# Pairing with a strand edge on a DUF2794 protein

An exposed β-strand poses a double chemical problem. Its backbone needs hydrogen-bond partners to replace the water a binder displaces, while the nonpolar side chains beside it need a cover of matching shape. The target here, a DUF2794 domain-containing protein from Alphaproteobacteria, offers such an edge beside a short N-terminal helix.

Target sequence: MSLILDIYGRMVMAGEAKDYGIGMAKDEAVFAIYRRHAETPTWSIVKTPRLANAQGAYSVLGGQGQVLRRGRDLKQVLRVFDGRRFDVV

Starting 89-residue minibinder: MSPEELERLFRARLKFDDPEEKEAARAFIDNMLKPKPEAFREKIAKAIKKGKVRIYISKIGGKRTLMFRFSPDNFYEIGEAFEEFMEDQ

Here is the predicted structure of the unmutated complex.
């Protein structure tokens, strides 16, 4: 099952997200999630492989660039989104 | 399309005047284009030629990041392939 796809898709269906982005910095891959009309990502899912054996390769950043969660396991890091009710209708 | 041809396409759309921006572009080429299957590069090139992508430098976690921003319409084609990269590492 695709972890990021499931979260992003549910955000889009709930109206919490619009565009997505893919990106690279030196040694980092980024999946960005944007709200409607946002110029900057509302959330960023970042993979930094050089940190895999240290603080963990995965992190989720908020819209101010703040680290919301970091860890070694992508599934566990993405649980930072579990407190959001995207499927409430 | 070869990595060199795709590089030419996106460099024509974006000016890199800053060393950090040049480094972000090099990272994208080296990590996302050169090692990836031809099919992934073709999907990116198709989006660029159709004007279905915004390409710019964004600051993510304090680092200048080369971002390709898409609407949700392209997520199955582009986002899925990128997420597999994020998960398979």
């Amino acid at each position: 099952m695709s972890l990021i796809l499931d979260i992003y898709g549910r955000m889009v269906m709930a109206g919490e997200a619009k565009d997505y982005g893919i990106g690279m910095a030196k040694d980092e891959a980024v999946f960005a999630i944007y709200r409607r009309h946002a110029e900057t990502p509302t959330w960023s899912i970042v993979k930094t492989p050089r940190l895999a054996n240290a603080q963990g390769a995965y992190s989720v950043l908020g819209g101010q660039g703040q680290v919301l969660r970091r860890g070694r396991d992508l599934k566990q890091v993405l649980r930072v989104f579990d407190g959001r009710r995207f499927d409430v209708v | 399309m070869s990595p060199e041809e795709l590089e030419r396409l996106f460099r024509a759309r974006l000016k890199f005047d800053d060393p950090e921006e040049k480094e972000a572009a090099r990272a994208f080429i080296d990590n996302m284009l050169k090692p990836k299957p031809e099919a992934f590069r073709e999907k990116i090139a198709k989006a660029i030629k159709k004007g279905k992508v915004r390409i710019y430098i964004s600051k993510i976690g304090g680092k200048r990041t080369l971002m390709f921003r898409f609407s949700p319409d392209n997520f199955y084609e582009i986002g899925e392939a990128f997420e597999e990269f994020m998960e398979d590492q």

All structures and binding effects described here come from modelling, and none is an experimental observation.

Binder strand 2 pairs through L66, F68 and F70 with the backbone of target M24, I22 and Y20. Binder helix 2 lies over target M24 and K26, and helix 4 runs along target L5, Y8 and F31. Each variant is compared with the template, the best design up to that point, and replaces it only by improving on it.

## The paired strand and its flanks

The first variant, A27->I with I60->A, is predicted to be harmless, though no improvement. In helix 2, residue 27 trades target K26 for M24. In strand 1, alanine is too short to keep the isoleucine's contacts with target V30 and P41, which suggests that these are dispensable or that their loss is offset.

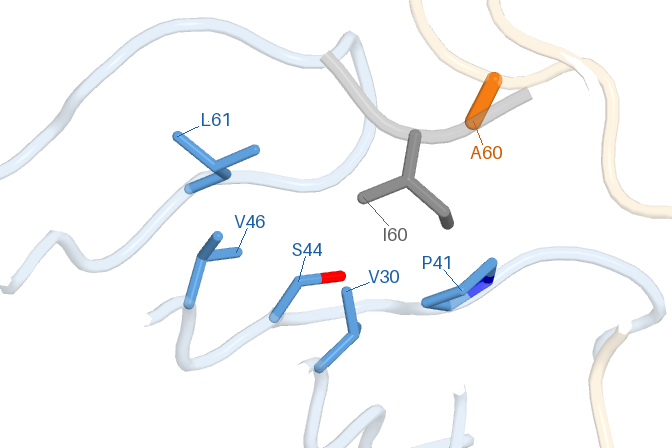
I60->A near target V30 and P41, with the old side chain gray, the new one orange and target residues blue. These views use one predicted model apiece and draw its polar contacts as dashes; the description keeps to bonds found in a majority of the models.

Combining I44->M, I60->V, F70->Y and D88->F is predicted to be very harmful. Valine keeps target V30 but loses P41, and Y70 preserves the pairing with target Y20. Residues 44 and 88 have little contact before or after. Binder F75 slips off target L5 and Y8, but no single mutation clearly explains so large an effect.

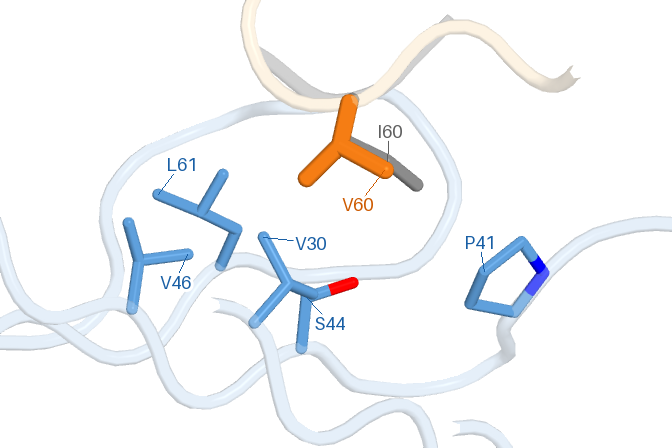
I60->V with target V30, P41 and V46.

A variant carrying K63->E, R64->E, F68->I and N74->S is predicted to be harmful. E63 removes a like-charge pairing with target R50 but still lies against the acidic target E28, and E64 adds negative charge near target A25. I68 keeps its backbone bond, and S74 gains a hydrogen bond to target Y20. The charge reversals may be costly, but they are not tested alone.

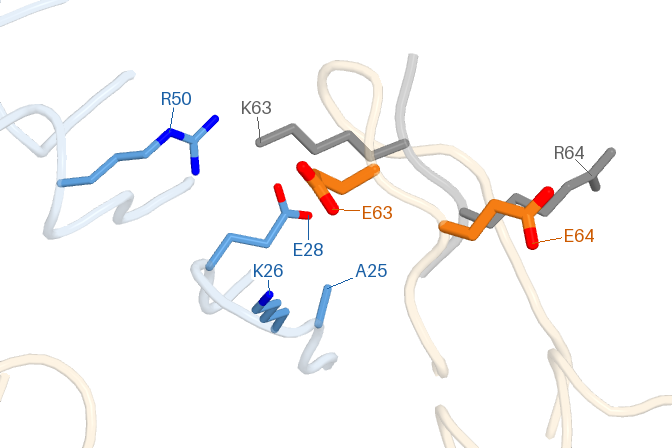
K63->E and R64->E with target A25, K26, E28 and R50.

F68->Y together with G79->Q is also predicted to be harmful. Y68 retains the backbone bond to target I22. In helix 4, Q79 reaches target L5, where glycine only grazed Y20. A polar amide may sit poorly on this nonpolar surface, although the added tyrosine hydroxyl could also contribute.

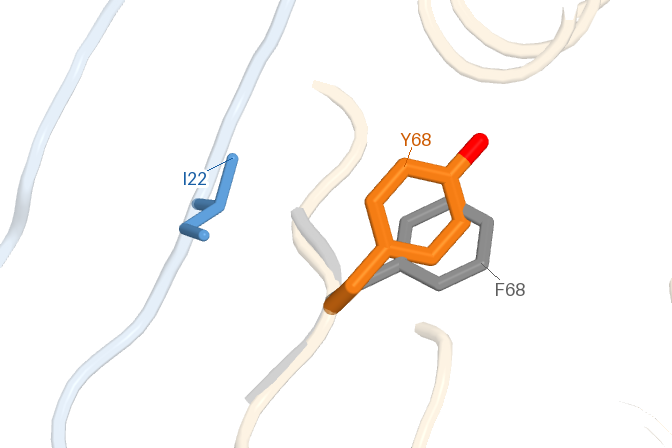
F68->Y beside target I22.

The pair F28->N and I60->T is predicted to be harmful. Both replace hydrocarbon with smaller polar groups: residue 28 no longer rests on target M24, and residue 60 leaves target V30 and P41. Binder L66 also loses its backbone bond to target M24. Since alanine was tolerated at 60, losing the phenyl ring is the likelier cause.

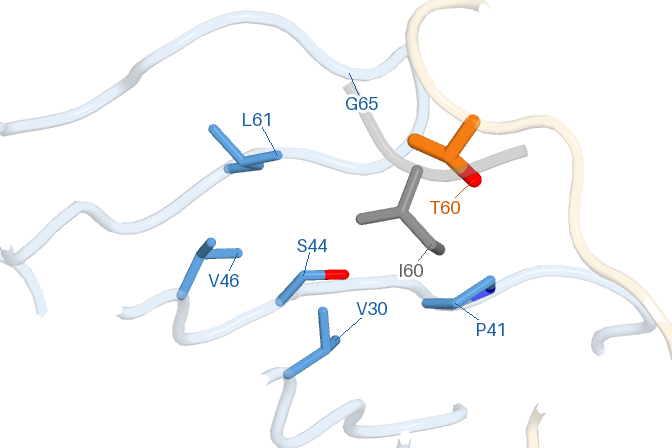
I60->T with target V30, P41 and G65.

## Helix 4 and its neighbours

N74->H with F85->Y is predicted to be helpful, and this variant becomes the template. H74, in the loop before helix 4, gives up a backbone hydrogen bond to target Y20. Y85 keeps the phenylalanine's contact with target A29, adds M24 and bonds through its backbone to target K47. That broader contact may outweigh the loss, though the two mutations are not separated.

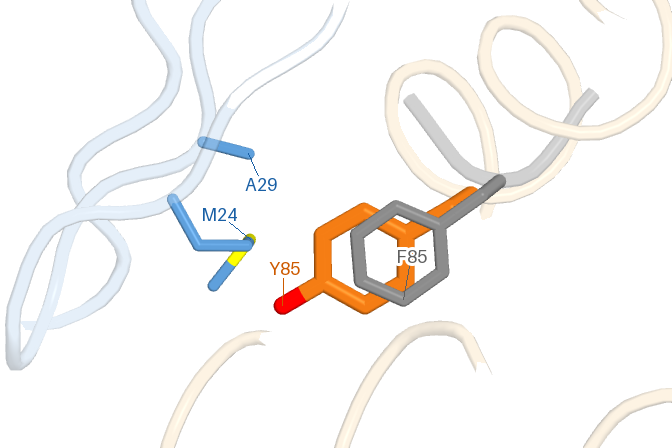
F85->Y with target M24 and A29.

On this template, F68->V with Y76->K is predicted to be harmful. V68 still pairs with target I22, and K76 only brushes target Y20, where the tyrosine had no lasting contact. Binder R54 gains a salt bridge to target E39 while binder A24 leaves target A25. These small shifts do not explain the outcome.

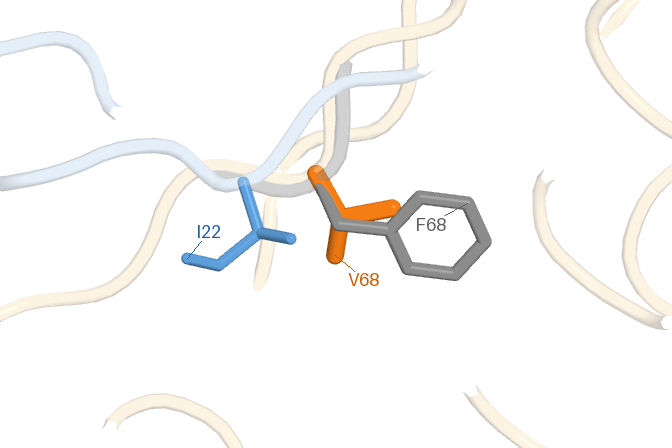
F68->V beside target I22.

Introducing F28->D and G79->R is predicted to be severely harmful. The phenylalanine covered target I22, G23 and M24, whereas aspartate makes no stable contact, and neighbouring helix 2 contacts disappear too. R79 brings a charged side chain against target L5. Both mutations plausibly put charge where the target offers hydrocarbon, echoing the polar replacements at these positions.

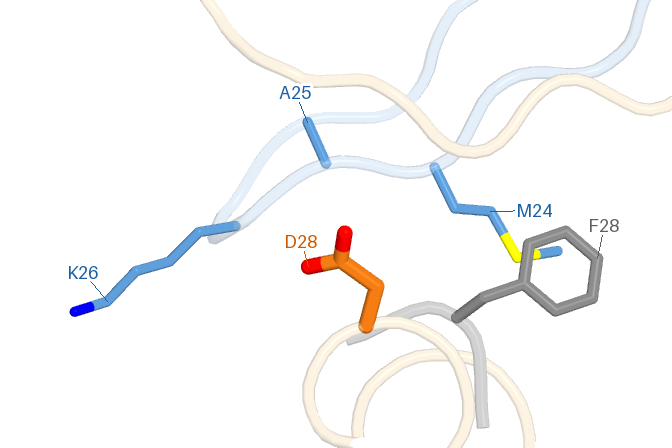
F28->D near target M24, A25 and K26, with the old binder laid onto the new pose.

Together, Y76->H, F82->L, E87->F and D88->E are predicted to be harmless, leaving the template in place. L82 keeps target I22 but releases A29, V30 and F31. F87 takes up those three, along with target I4 and K47, so one ring seems to stand in for another. Residue 76 remains out of contact, and E88 loses a backbone bond to target K47.

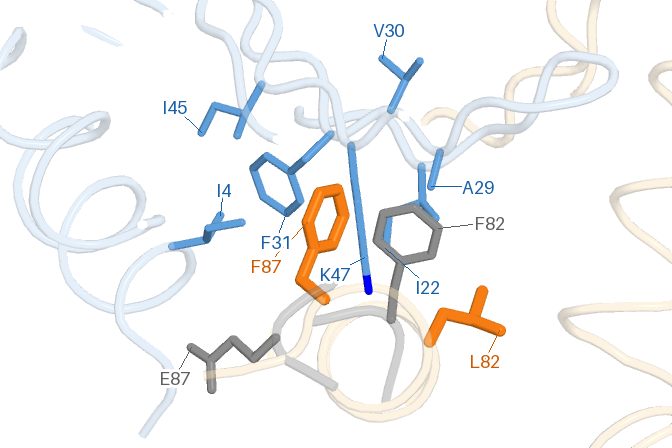
E87->F and F82->L with target I4, I22, A29, V30, F31 and K47.

The set F40->L, F68->V, G79->I and Q89->N is predicted to be helpful, and all four enter the template. Where glycine left a gap, I79 contacts target I4, L5, Y8, Y20 and F31. L40 stays off the target, V68 keeps its backbone bond, and N89 remains peripheral. Filling a hydrophobic pocket is the most plausible gain, consistent with the poorer results of variants bearing glutamine or arginine at 79, but the mutation is not isolated.

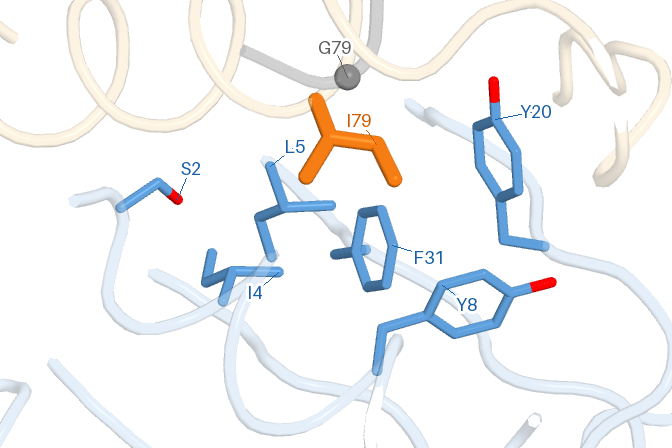
G79->I among target I4, L5, Y8, Y20 and F31.

F75->M with E83->P is predicted to be highly harmful. M75 exchanges a backbone bond to target Y20 for packing against target Y8 and Y20. E83 had hydrogen-bonded to target S2 and the backbone of L3 and I4, a typical way for a carboxylate to cap the start of a helix. Proline merely touches target L5, so the lost cap, perhaps with distortion of helix 4, is the probable cause.

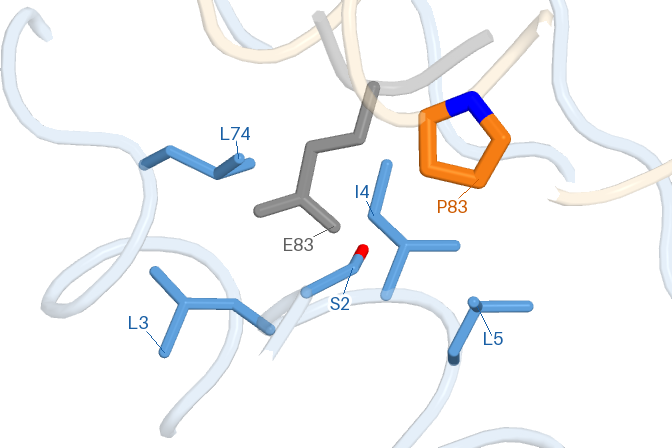
E83->P with target S2, L3, I4, L5 and L74.

## Strand 2 and the target's N-terminal helix

The variant with T65->V and Y76->K is predicted to be harmful. Valine keeps the threonine's contacts with target G23 and M24 and adds A25, but lacks its hydroxyl. Y76 lies on target L5 and Y8 in this template, and lysine retains only L5. Either loss could matter.

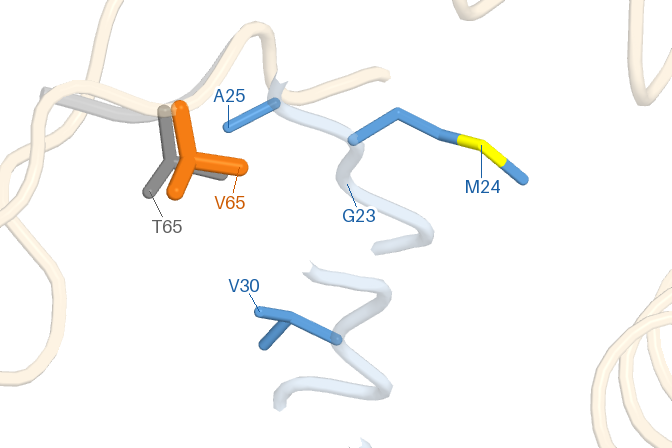
T65->V with target G23, M24, A25 and V30.

Pairing M67->W with E87->V is predicted to be harmful too. Tryptophan covers target G21, I22, G23 and A32, as methionine did, and adds V30, while residue 87 stays marginal. However, binder Y56 loses its hydrogen bond to target Y34, and binder I60 leaves V30. The rigid indole may crowd its neighbours where a flexible chain fits.

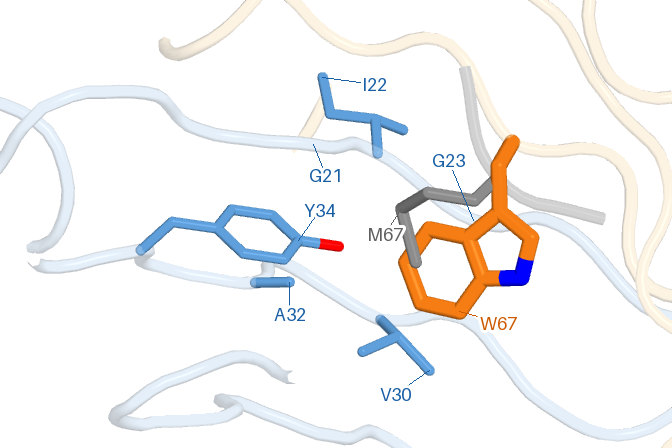
M67->W with target G21, I22, G23, V30, A32 and Y34.

E80->S combined with E83->F is predicted to be very harmful. Serine drops the contact with target L5. F83 lies against target S2, I4, L5 and F31, but cannot accept the glutamate's hydrogen bonds. Taken with the proline variant, this suggests that nonpolar packing cannot replace the cap.

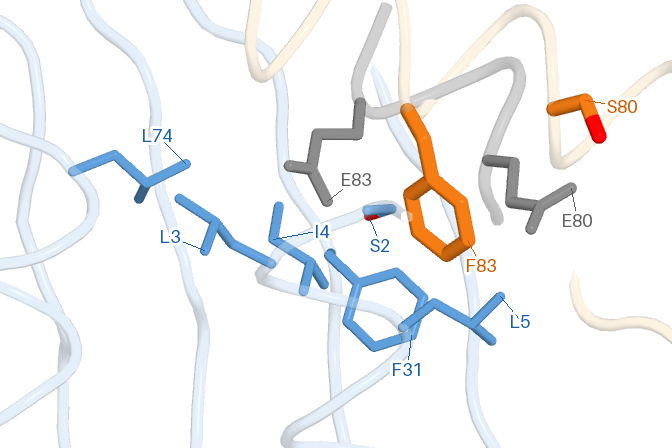
E83->F and E80->S with target S2, L3, I4, L5 and F31.

A27->E with F75->A is predicted to be helpful, giving a new template. Residue 27 only skims target M24 in either form. Residue 75 swaps a backbone bond to target Y20 for packing against it, and binder K63 and R69 gain contact with target K26 and D19, respectively. With I79 present, a large ring at 75 may be unnecessary, but the contacts do not settle which mutation helps.

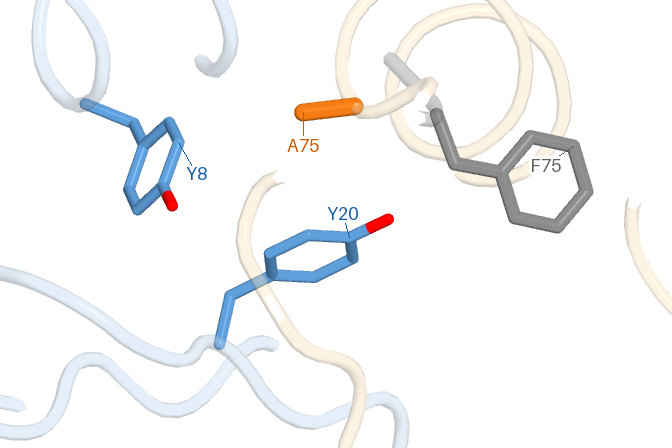
F75->A with target Y8 and Y20.

## Around the hairpin turn

The combination of R11->E, I60->V, G61->Q and T65->V is predicted to be harmful. Residue 11 stays away from the target, V60 loses target P41, and Q61, in the turn between the strands, reaches target L61. V65 loses target M24, and binder K63 withdraws from target A25 and K26. Suspicion falls on valine at 65, which also appeared in an earlier harmful variant.

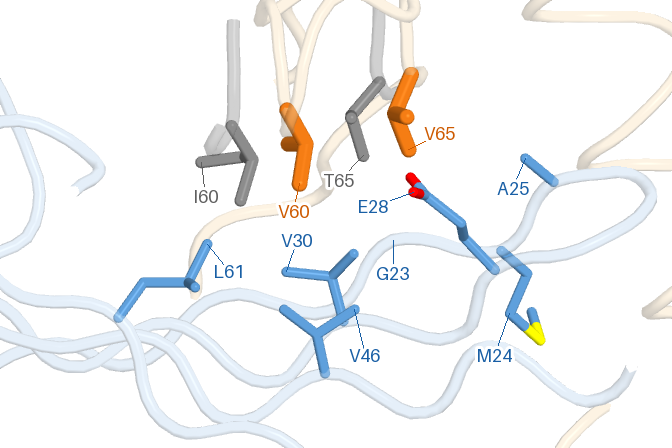
T65->V and I60->V with target G23, M24, A25 and V30.

G61->Q with Y76->K is predicted to be harmless but brings no gain. Q61 again meets target L61, which glycine scarcely reached, and K76 keeps the tyrosine's contact with target L5. Each mutation previously accompanied T65->V, so their tolerance here strengthens the case against that valine, although the role of residue 76 has varied with the template.

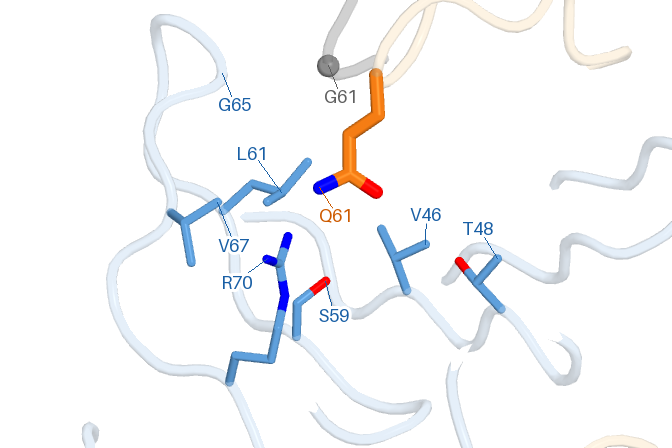
G61->Q with target L61, G65 and V67.

A variant joining M32->F, T65->V, M67->A and E87->R is predicted to be strongly harmful. F32 gains packing on target I22, and R87 a backbone bond to target K47. V65 trades target A25 for V30, while alanine abandons the methionine's close cover of target G21, I22, G23 and A32. Binder K63 also loses its hydrogen bond to the target K26 backbone. The two strand mutations probably outweigh the gains.

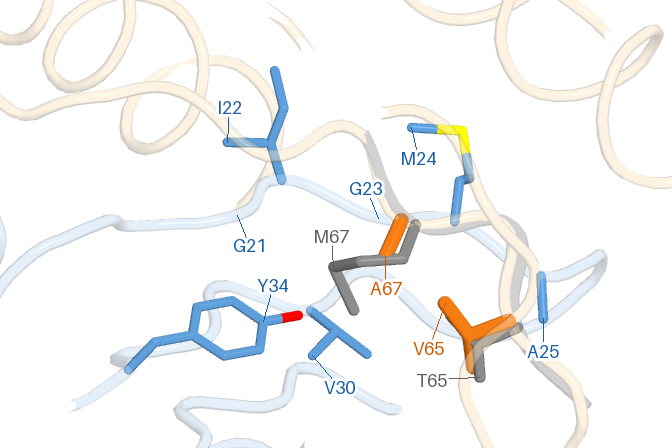
T65->V and M67->A with target G21, I22, G23, M24, A25 and V30.

I60->V with E80->I is predicted to be harmless, and the template stands. Valine again keeps target V30 without P41, while I80 settles against target S2 and L5, where glutamate made little contact. Unless these effects cancel, neither position is demanding, and V60 is unlikely to explain the earlier losses by itself.

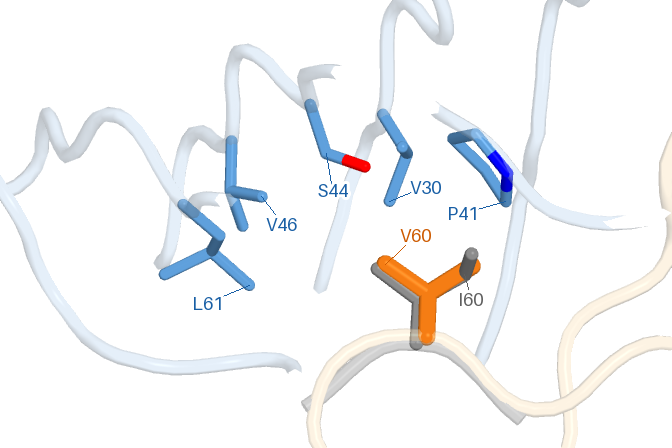
I60->V with target V30, P41 and V46.

## What the site asks of a binder

The best design carries A27->E, F40->L, F68->V, N74->H, F75->A, G79->I, F85->Y and Q89->N. It is predicted to be a large improvement on the start, with a confidently modelled interface.

Final sequence: MSPEELERLFRARLKFDDPEEKEAAREFIDNMLKPKPEALREKIAKAIKKGKVRIYISKIGGKRTLMVRFSPDHAYEIIEAFEEYMEDN

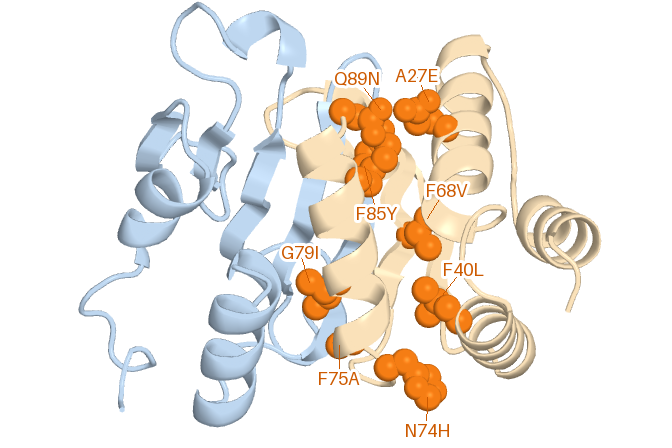
The whole final complex, with the target pale blue, the binder pale orange and side chains that differ from the start as orange spheres.

The predictions favor a binder strand that pairs through positions 66, 68 and 70 with target M24, I22 and Y20, with threonine at 65 and a flexible methionine at 67. The binder's R69 salt bridge to target D19 and Y56 hydrogen bond to target Y34 persist in the best design, though neither residue is mutated.

Beside the strand, the models favor hydrophobic cover: binder F28 on target I22 and M24, isoleucine at 79 in the pocket of target I4, L5, Y8, Y20 and F31, and an aromatic ring over target A29 to F31, supplied by F82. Tyrosine suits binder position 85, and 75 can be small. The one polar side chain with the strongest support is binder E83, capping the target's N-terminal helix.

Binder positions 60, 61 and 80 appear tolerant. Although mutations are always tested in groups, the predictions argue against polar or charged residues at 28 and 79, valine at 65, much larger or smaller side chains at 67, and trading the carboxylate at 83 for a nonpolar group.